A nanobody against a bacterial cold-shock protein

The target was a cold-shock protein from Actinomycetota, possibly one domain of a longer chain, from a family known for binding single-stranded nucleic acids. The binder was a nanobody, numbered here sequentially along its chain and not by an antibody scheme.

Target sequence: MESGVVKWFNPEKGFGFIERESGGDVFVHFSDIKADGYRTLNEGEAVQFDVVEGDRGPKATNVTRQV

Starting nanobody: QVQLVESGGGLVQAGDSLRLSCAASGRTSGIGGTGWFRQALGKEREFVAVIYLRSGRTYYTDSVKGRFTISRDNAKNTVYLQMNSLKPEDTAVYYCARFEIPTNYVFTGDEYYDYWGQGTQVTVSS

Backbone model:
Amino acid sequence: MESGVVKWFNPEKGFGFIERESGGDVFVHFSDIKADGYRTLNEGEAVQFDVVEGDRGPKATNVTRQV
Amino acid sequence: QVQLVESGGGLVQAGDSLRLSCAASGRTSGIGGTGWFRQALGKEREFVAVIYLRSGRTYYTDSVKGRFTISRDNAKNTVYLQMNSLKPEDTAVYYCARFEIPTNYVFTGDEYYDYWGQGTQVTVSS
């Protein structure tokens, strides 16, 4: 479980990037945003997430907004 | 505001080589990547390869690894796909595509690419 801040998110295309508290950016797809409402993010939002490493780079999963 | 033009397609025999070119014109940022997709008759368009214009990082779909090489000439705003040991299953319309996002994350879905060429036909006979 990591924390970060939404760098940007394109709601029409359904993807964006989160600036990790640990440094660097991580890709987020709308399908990995927890379904407790809308599957979008706003620039500057604080979020929590898990990171899955793969041959394409790090990807955020289980993304939830922080209060 | 970026235009992409593919060239180099044609009819070849199995085992032959072809080199595709993707020339970019218009307002180019030098950020992001240029990739190749292909669409065979009756199939969905699929990812082939991508090169990151600044870093030179490359990524290939498994079926072309060791046979295809993607490269760039930034001075000419051109990306190449060298296709060796061609097989009949490589027959498709090949599209070059470009995204301008400052990231090293590898995009294999066509929905992430904003600019597309018109395609060039590659036909490999047995």

The site comprised target strand residues W8, F15, F17, D25, F27, H29, P58 and K59, with loop residues K13, D55, R56 and G57. At the start, the binder's CDR3 covered the exposed aromatic rings and reached K13 and R56, while CDR2 met D55. All structures and effects described here were computed, and none was measured. Each design was built from, and compared with, the best one so far, called the reference.

Design 1. With P102A/T103S introduced in CDR3, the predicted affinity of the binder rose. P102 had made no lasting contact, whereas alanine grazed target F17, and serine lay against F17 as threonine had. Nearby, binder N104 gained a hydrogen bond to the target's D25 backbone, and binder Y105 gained one to R56 along with a contact to K59. Removing the proline ring and a branched side chain may have let the loop settle, although neither swap could be credited alone. This design became the reference.

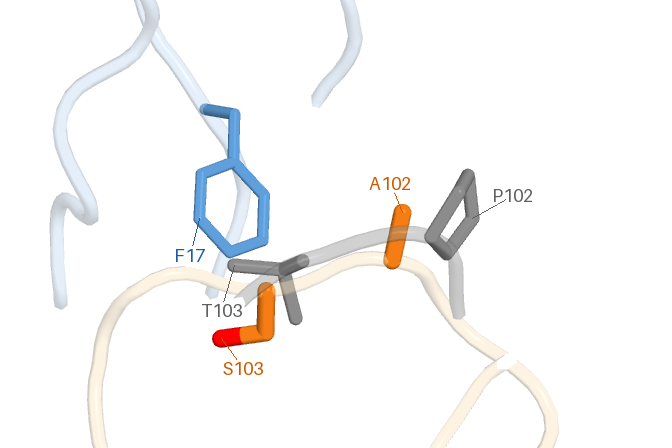
P102A/T103S beside target F17, with old side chains in gray, new ones in orange and target residues in blue. Only one of the repeated predictions is pictured each time, with dashes for its possible hydrogen bonds; the text follows the consensus of the predictions, so the two can differ.

Design 2. The predicted outcome of Y52F/Y105F for engagement of the target was a large loss. Y52, in CDR2, had no persistent target contact, but Y105, in CDR3, lay against target F27 and the stretch from R56 to K59, hydrogen-bonding to R56. Each swap removed a hydroxyl, and the variant could not be placed reliably on the target.

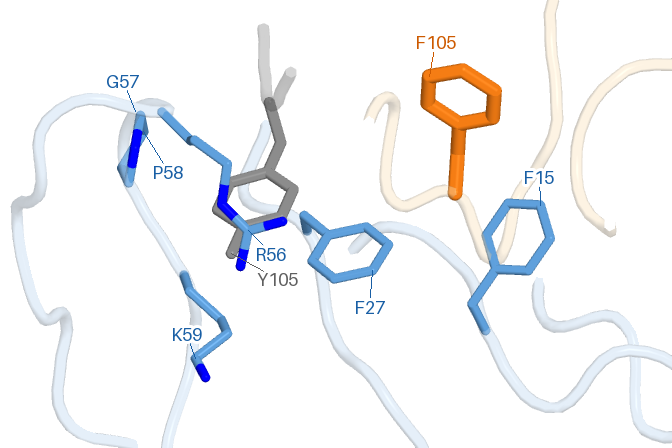
Y105F laid onto the earlier design's pose, near target F27 and R56 to K59.

Design 3. With Y105F alone, binding was expected to decrease sharply relative to the reference. Again no dependable complex emerged, so this swap was sufficient to account for the previous result. Phenylalanine retained the ring, which suggested that the tyrosine hydroxyl mattered, plausibly through the hydrogen bond to target R56.

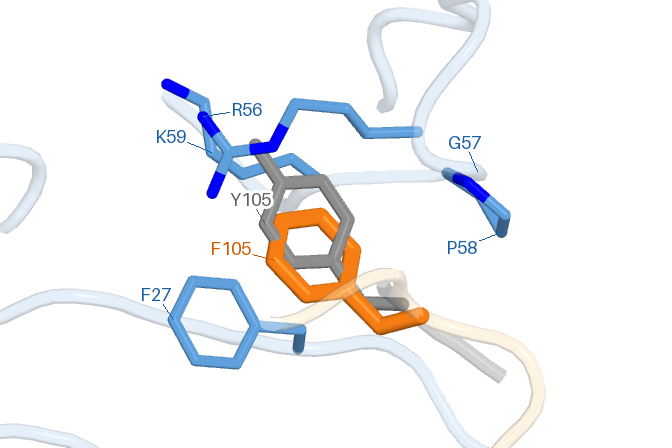
Y105F among target F27, R56, G57, P58 and K59.

Design 4. Following I101F in CDR3, the modelled complex was much less stable. Isoleucine had rested on target W8 and F15, whereas phenylalanine met F15 and F17. Binder Y59 also lost its hold on D55, and binder N104 its bond to the D25 backbone. In this background, the larger ring seemed to shift the binder at the expense of polar contacts elsewhere.

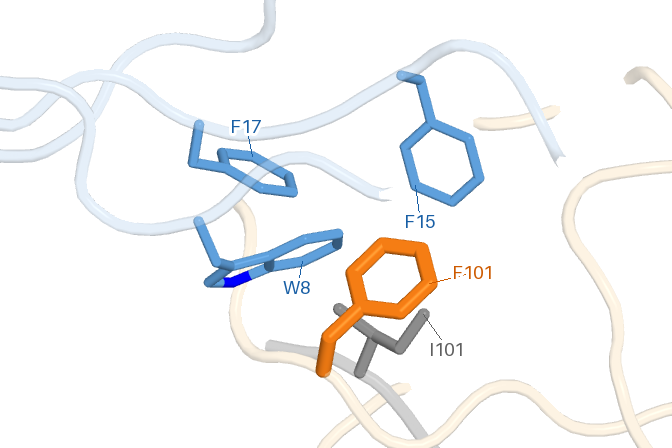
I101F beside target W8, F15 and F17.

Design 5. With Y59R/D114Y introduced, predicted affinity fell steeply, and the binder's position became uncertain. Y59, in CDR2, had hydrogen-bonded to target D55 and leaned against D55 and R56, while D114, in CDR3, had formed a salt bridge with K13. Arginine brought positive charge near R56, and tyrosine removed the charge paired with K13. Either could have been responsible.

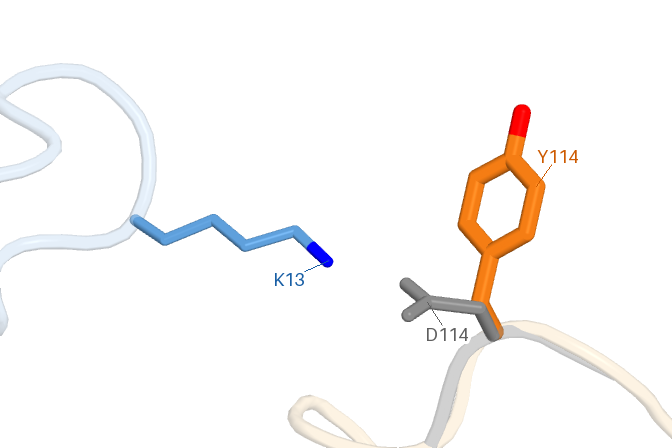
D114Y laid onto the earlier design's pose, beside target K13.

Design 6. The computed outcome of S103H was a loss of engagement. Histidine touched target F17 just as serine had, but binder I101 lost contact with F15. The bulkier imidazole may have nudged the neighbouring part of CDR3 away from the aromatic surface.

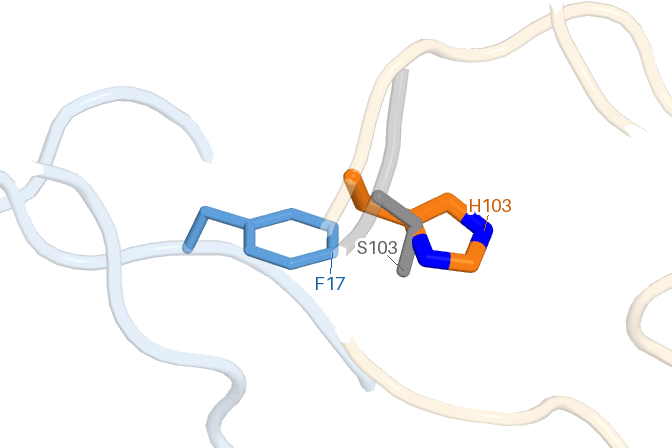
S103H beside target F17.

Design 7. For the CDR3 variant F99L/F107P, binding was expected to decrease greatly, and no trustworthy arrangement was found. F99 had not been in steady contact with the target, but F107 had covered target F15 and F27. Proline removed that aromatic ring and constrained the backbone, making it the likelier cause, though F99 might have supported the loop from within.

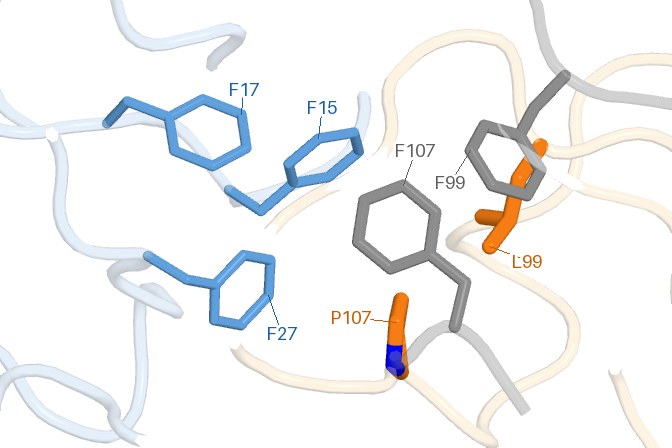
F99L/F107P with target F15, F17 and F27.

Design 8. Following N104I, the predicted complex was far less stable. The CDR3 asparagine had hydrogen-bonded to the backbone of target D25 and touched P58, while the variant had no well-defined placement. Isoleucine offered no polar side-chain group, and its branching may also have suited the loop's shape poorly.

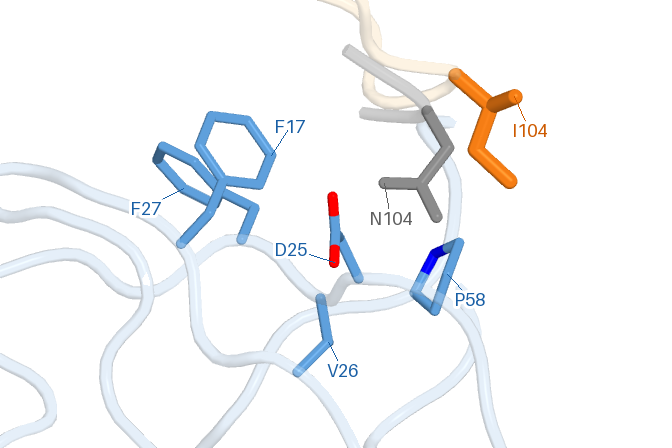
N104I among target F17, D25, V26, F27 and P58.

Design 9. With Y105D introduced, computed affinity dropped sharply, and the docking became unreliable. Aspartate might seem a natural partner for target R56 and K59, but it was too short to replace the ring lying across F27, G57 and P58. Together with Y105F, this implied that the position needed both ring and hydroxyl.

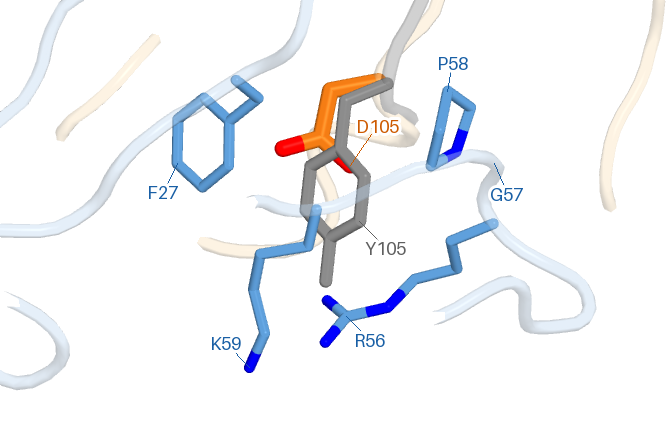
Y105D laid onto the earlier design's pose, near target F27 and R56 to K59.

Design 10. The outcome of Y112H was a large predicted loss. This CDR3 tyrosine had rested against target F15 and F27, and with histidine no credible complex was obtained. A smaller, more polar ring was probably a poor cover for those hydrophobic side chains.

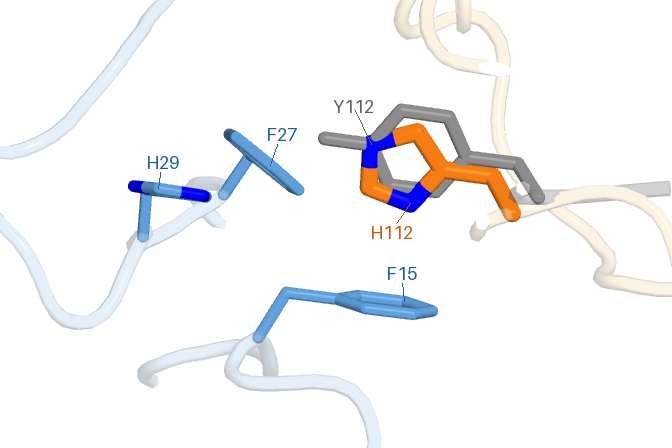
Y112H beside target F15, F27 and H29.

Design 11. With S103T/F107P, binding was expected to fall far below that of the reference, and the binder again lacked a reliable position. Threonine merely restored the starting residue, which had been able to sit against target F17. Suspicion therefore fell on F107P, shared with design 7, which took the ring away from F15 and F27, although it was never tested alone.

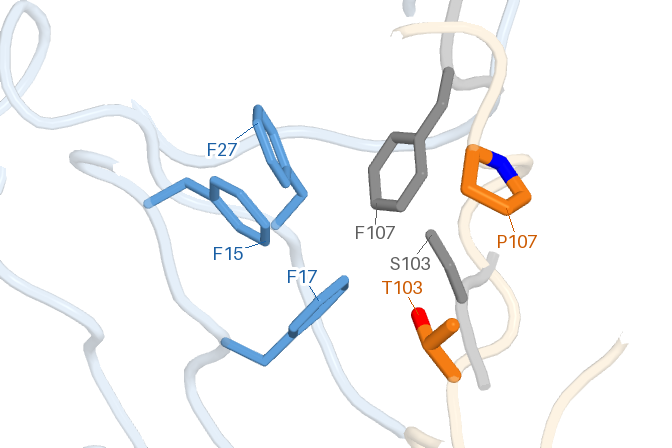
S103T/F107P with target F15, F17 and F27.

Design 12. Following Y112Q, the modelled complex was much less stable. Glutamine still reached target F15 but not F27, and binder N104 lost its bond to the D25 backbone. As with histidine, the result suggested that a broad, largely nonpolar ring was needed to span F15 and F27.

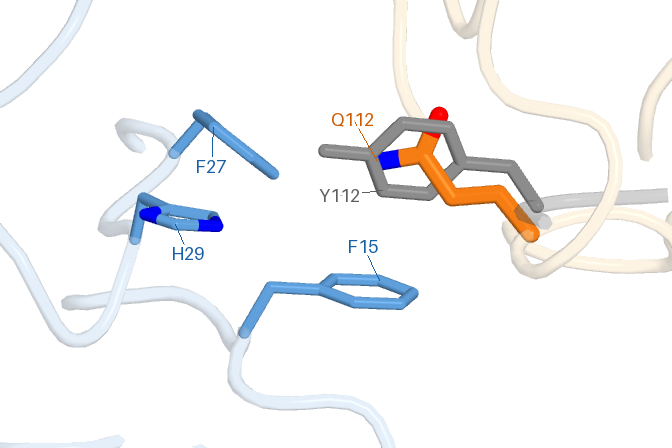
Y112Q beside target F15, F27 and H29.

Design 13. With Y59L introduced in CDR2, predicted affinity fell heavily, leaving the binding geometry unresolved. Leucine could neither reproduce the tyrosine's hydrogen bond to target D55 nor present a flat face to R56. This contact outside CDR3 thus appeared important in its own right.

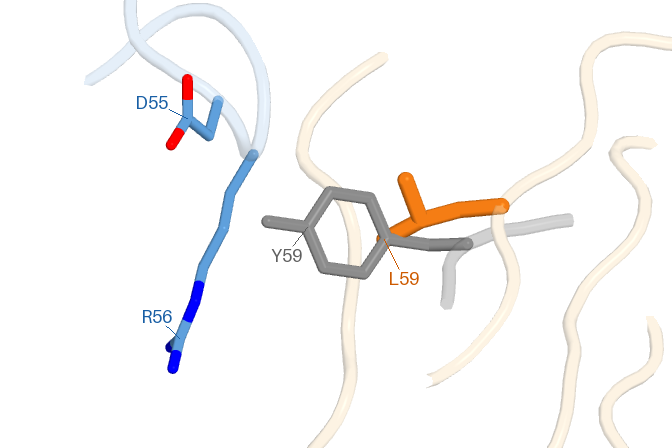
Y59L beside target D55 and R56.

Design 14. The predicted outcome of G33A, in CDR1, was an improvement. Neither glycine nor alanine made sustained contact with the target, so the contacts did not explain it. Alanine may have stiffened the backbone or filled space within the binder. The design became the reference, carrying G33A/P102A/T103S.

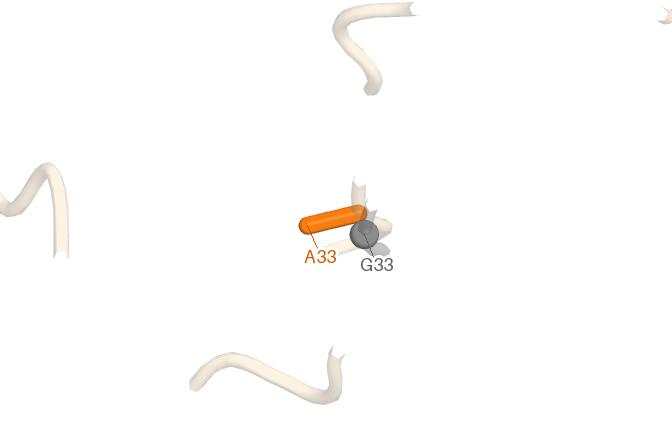
G33A, with no target residue close enough to be drawn.

Design 15. For S103E, binding was expected to decrease steeply, and no convincing complex was found. Serine had sat against target F17, where a long, charged side chain would be costly to bury. Taken with S103H, this pointed to a preference for a small, neutral residue.

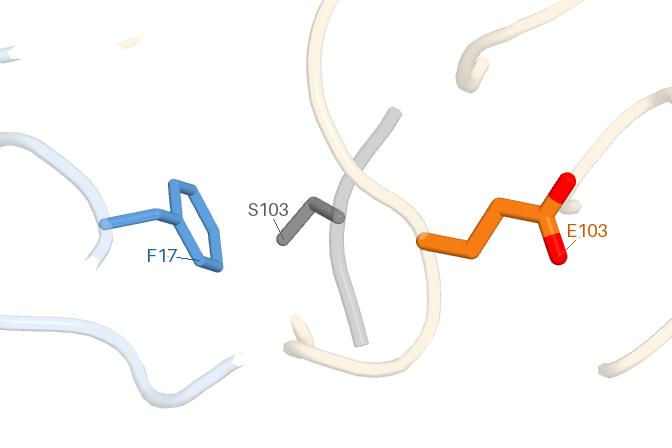
S103E beside target F17.

Design 16. Following I101F, now on the background containing A33, the predicted complex was more stable. Phenylalanine kept isoleucine's contacts with target W8 and F15 and added F17. Binder Y105 lost contact with K59, but the bonds to D55 and D25 survived. Only G33A distinguished this design from design 4, so that swap apparently allowed the ring to be accommodated, by a route the contacts did not reveal. This design became the reference.

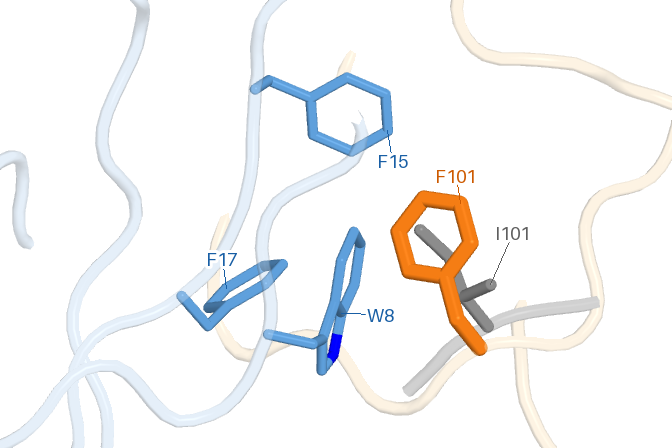
I101F against target W8, F15 and F17.

Design 17. With F101R/F107I introduced, computed affinity fell sharply. Both phenylalanines had touched target F15 and F17, but arginine retained only W8 and isoleucine only F27. New contacts from binder F99 to F15 and from Y105 to K59, and a hydrogen bond from Y112 to H29, did not compensate. Lost aromatic coverage was the likely cause, though the swaps could not be separated.

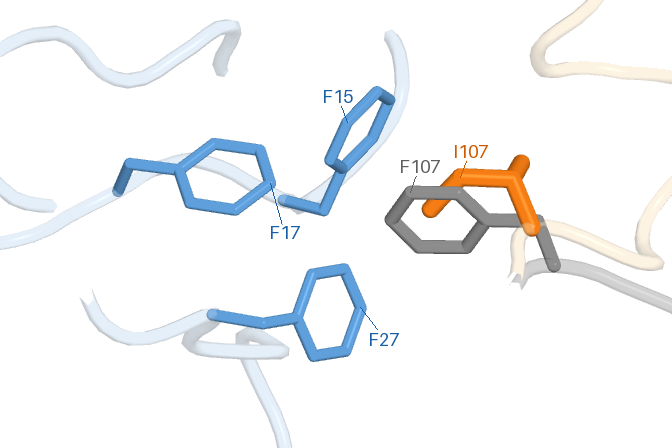
F107I beside target F15, F17 and F27.

Design 18. The outcome of V106A, in CDR3, was a predicted loss. Alanine preserved both the backbone-to-backbone hydrogen bond and the contact with target R56, but binder Y112 slipped off F27. Valine's extra bulk may have helped brace the loop.

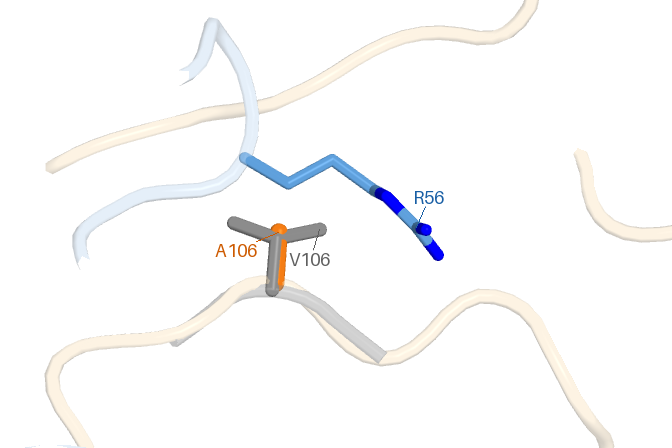
V106A beside target R56.

The best design overall was design 16, carrying G33A/I101F/P102A/T103S. Its interface was modelled with confidence, and its predicted binding was far better than that of the starting nanobody.

Final nanobody: QVQLVESGGGLVQAGDSLRLSCAASGRTSGIGATGWFRQALGKEREFVAVIYLRSGRTYYTDSVKGRFTISRDNAKNTVYLQMNSLKPEDTAVYYCARFEFASNYVFTGDEYYDYWGQGTQVTVSS

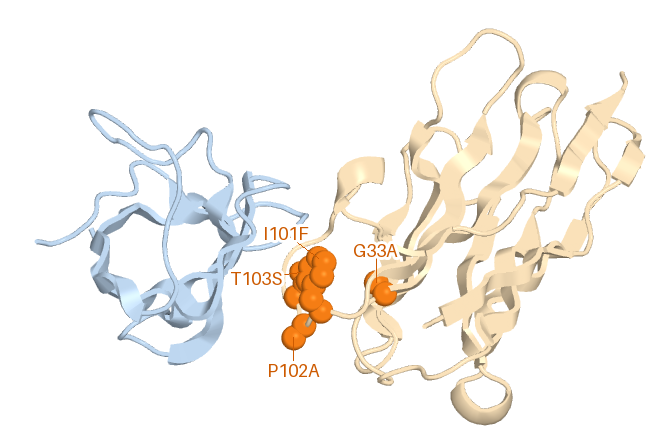
The final complex, with the target in pale blue, the binder in pale orange and side chains that differ from the start as orange spheres.

Against this target, the predictions favored aromatic side chains over an aromatic surface. Binder F101, F107 and Y112 together covered target W8, F15, F17 and F27, with F101 helpful only once A33 was present. Beside target F17, they favored the small residues A102 and S103, introduced as a pair.

Around that core, the predictions favored well-placed hydrogen bonds: binder Y105 to target R56, Y59 to D55, and N104 to the D25 backbone. Valine was preferred to alanine at binder position 106, whose backbone paired with that of R56. Binder R57 also bonded to the D55 backbone, T108 to R56 and D114 to K13, although none was tested in isolation. The changes to avoid, by these predictions, were stripping the hydroxyl or ring from Y105, making Y59 or N104 aliphatic, putting bulk or charge at position 103, and replacing the rings over the target's aromatic patch with smaller or more polar side chains.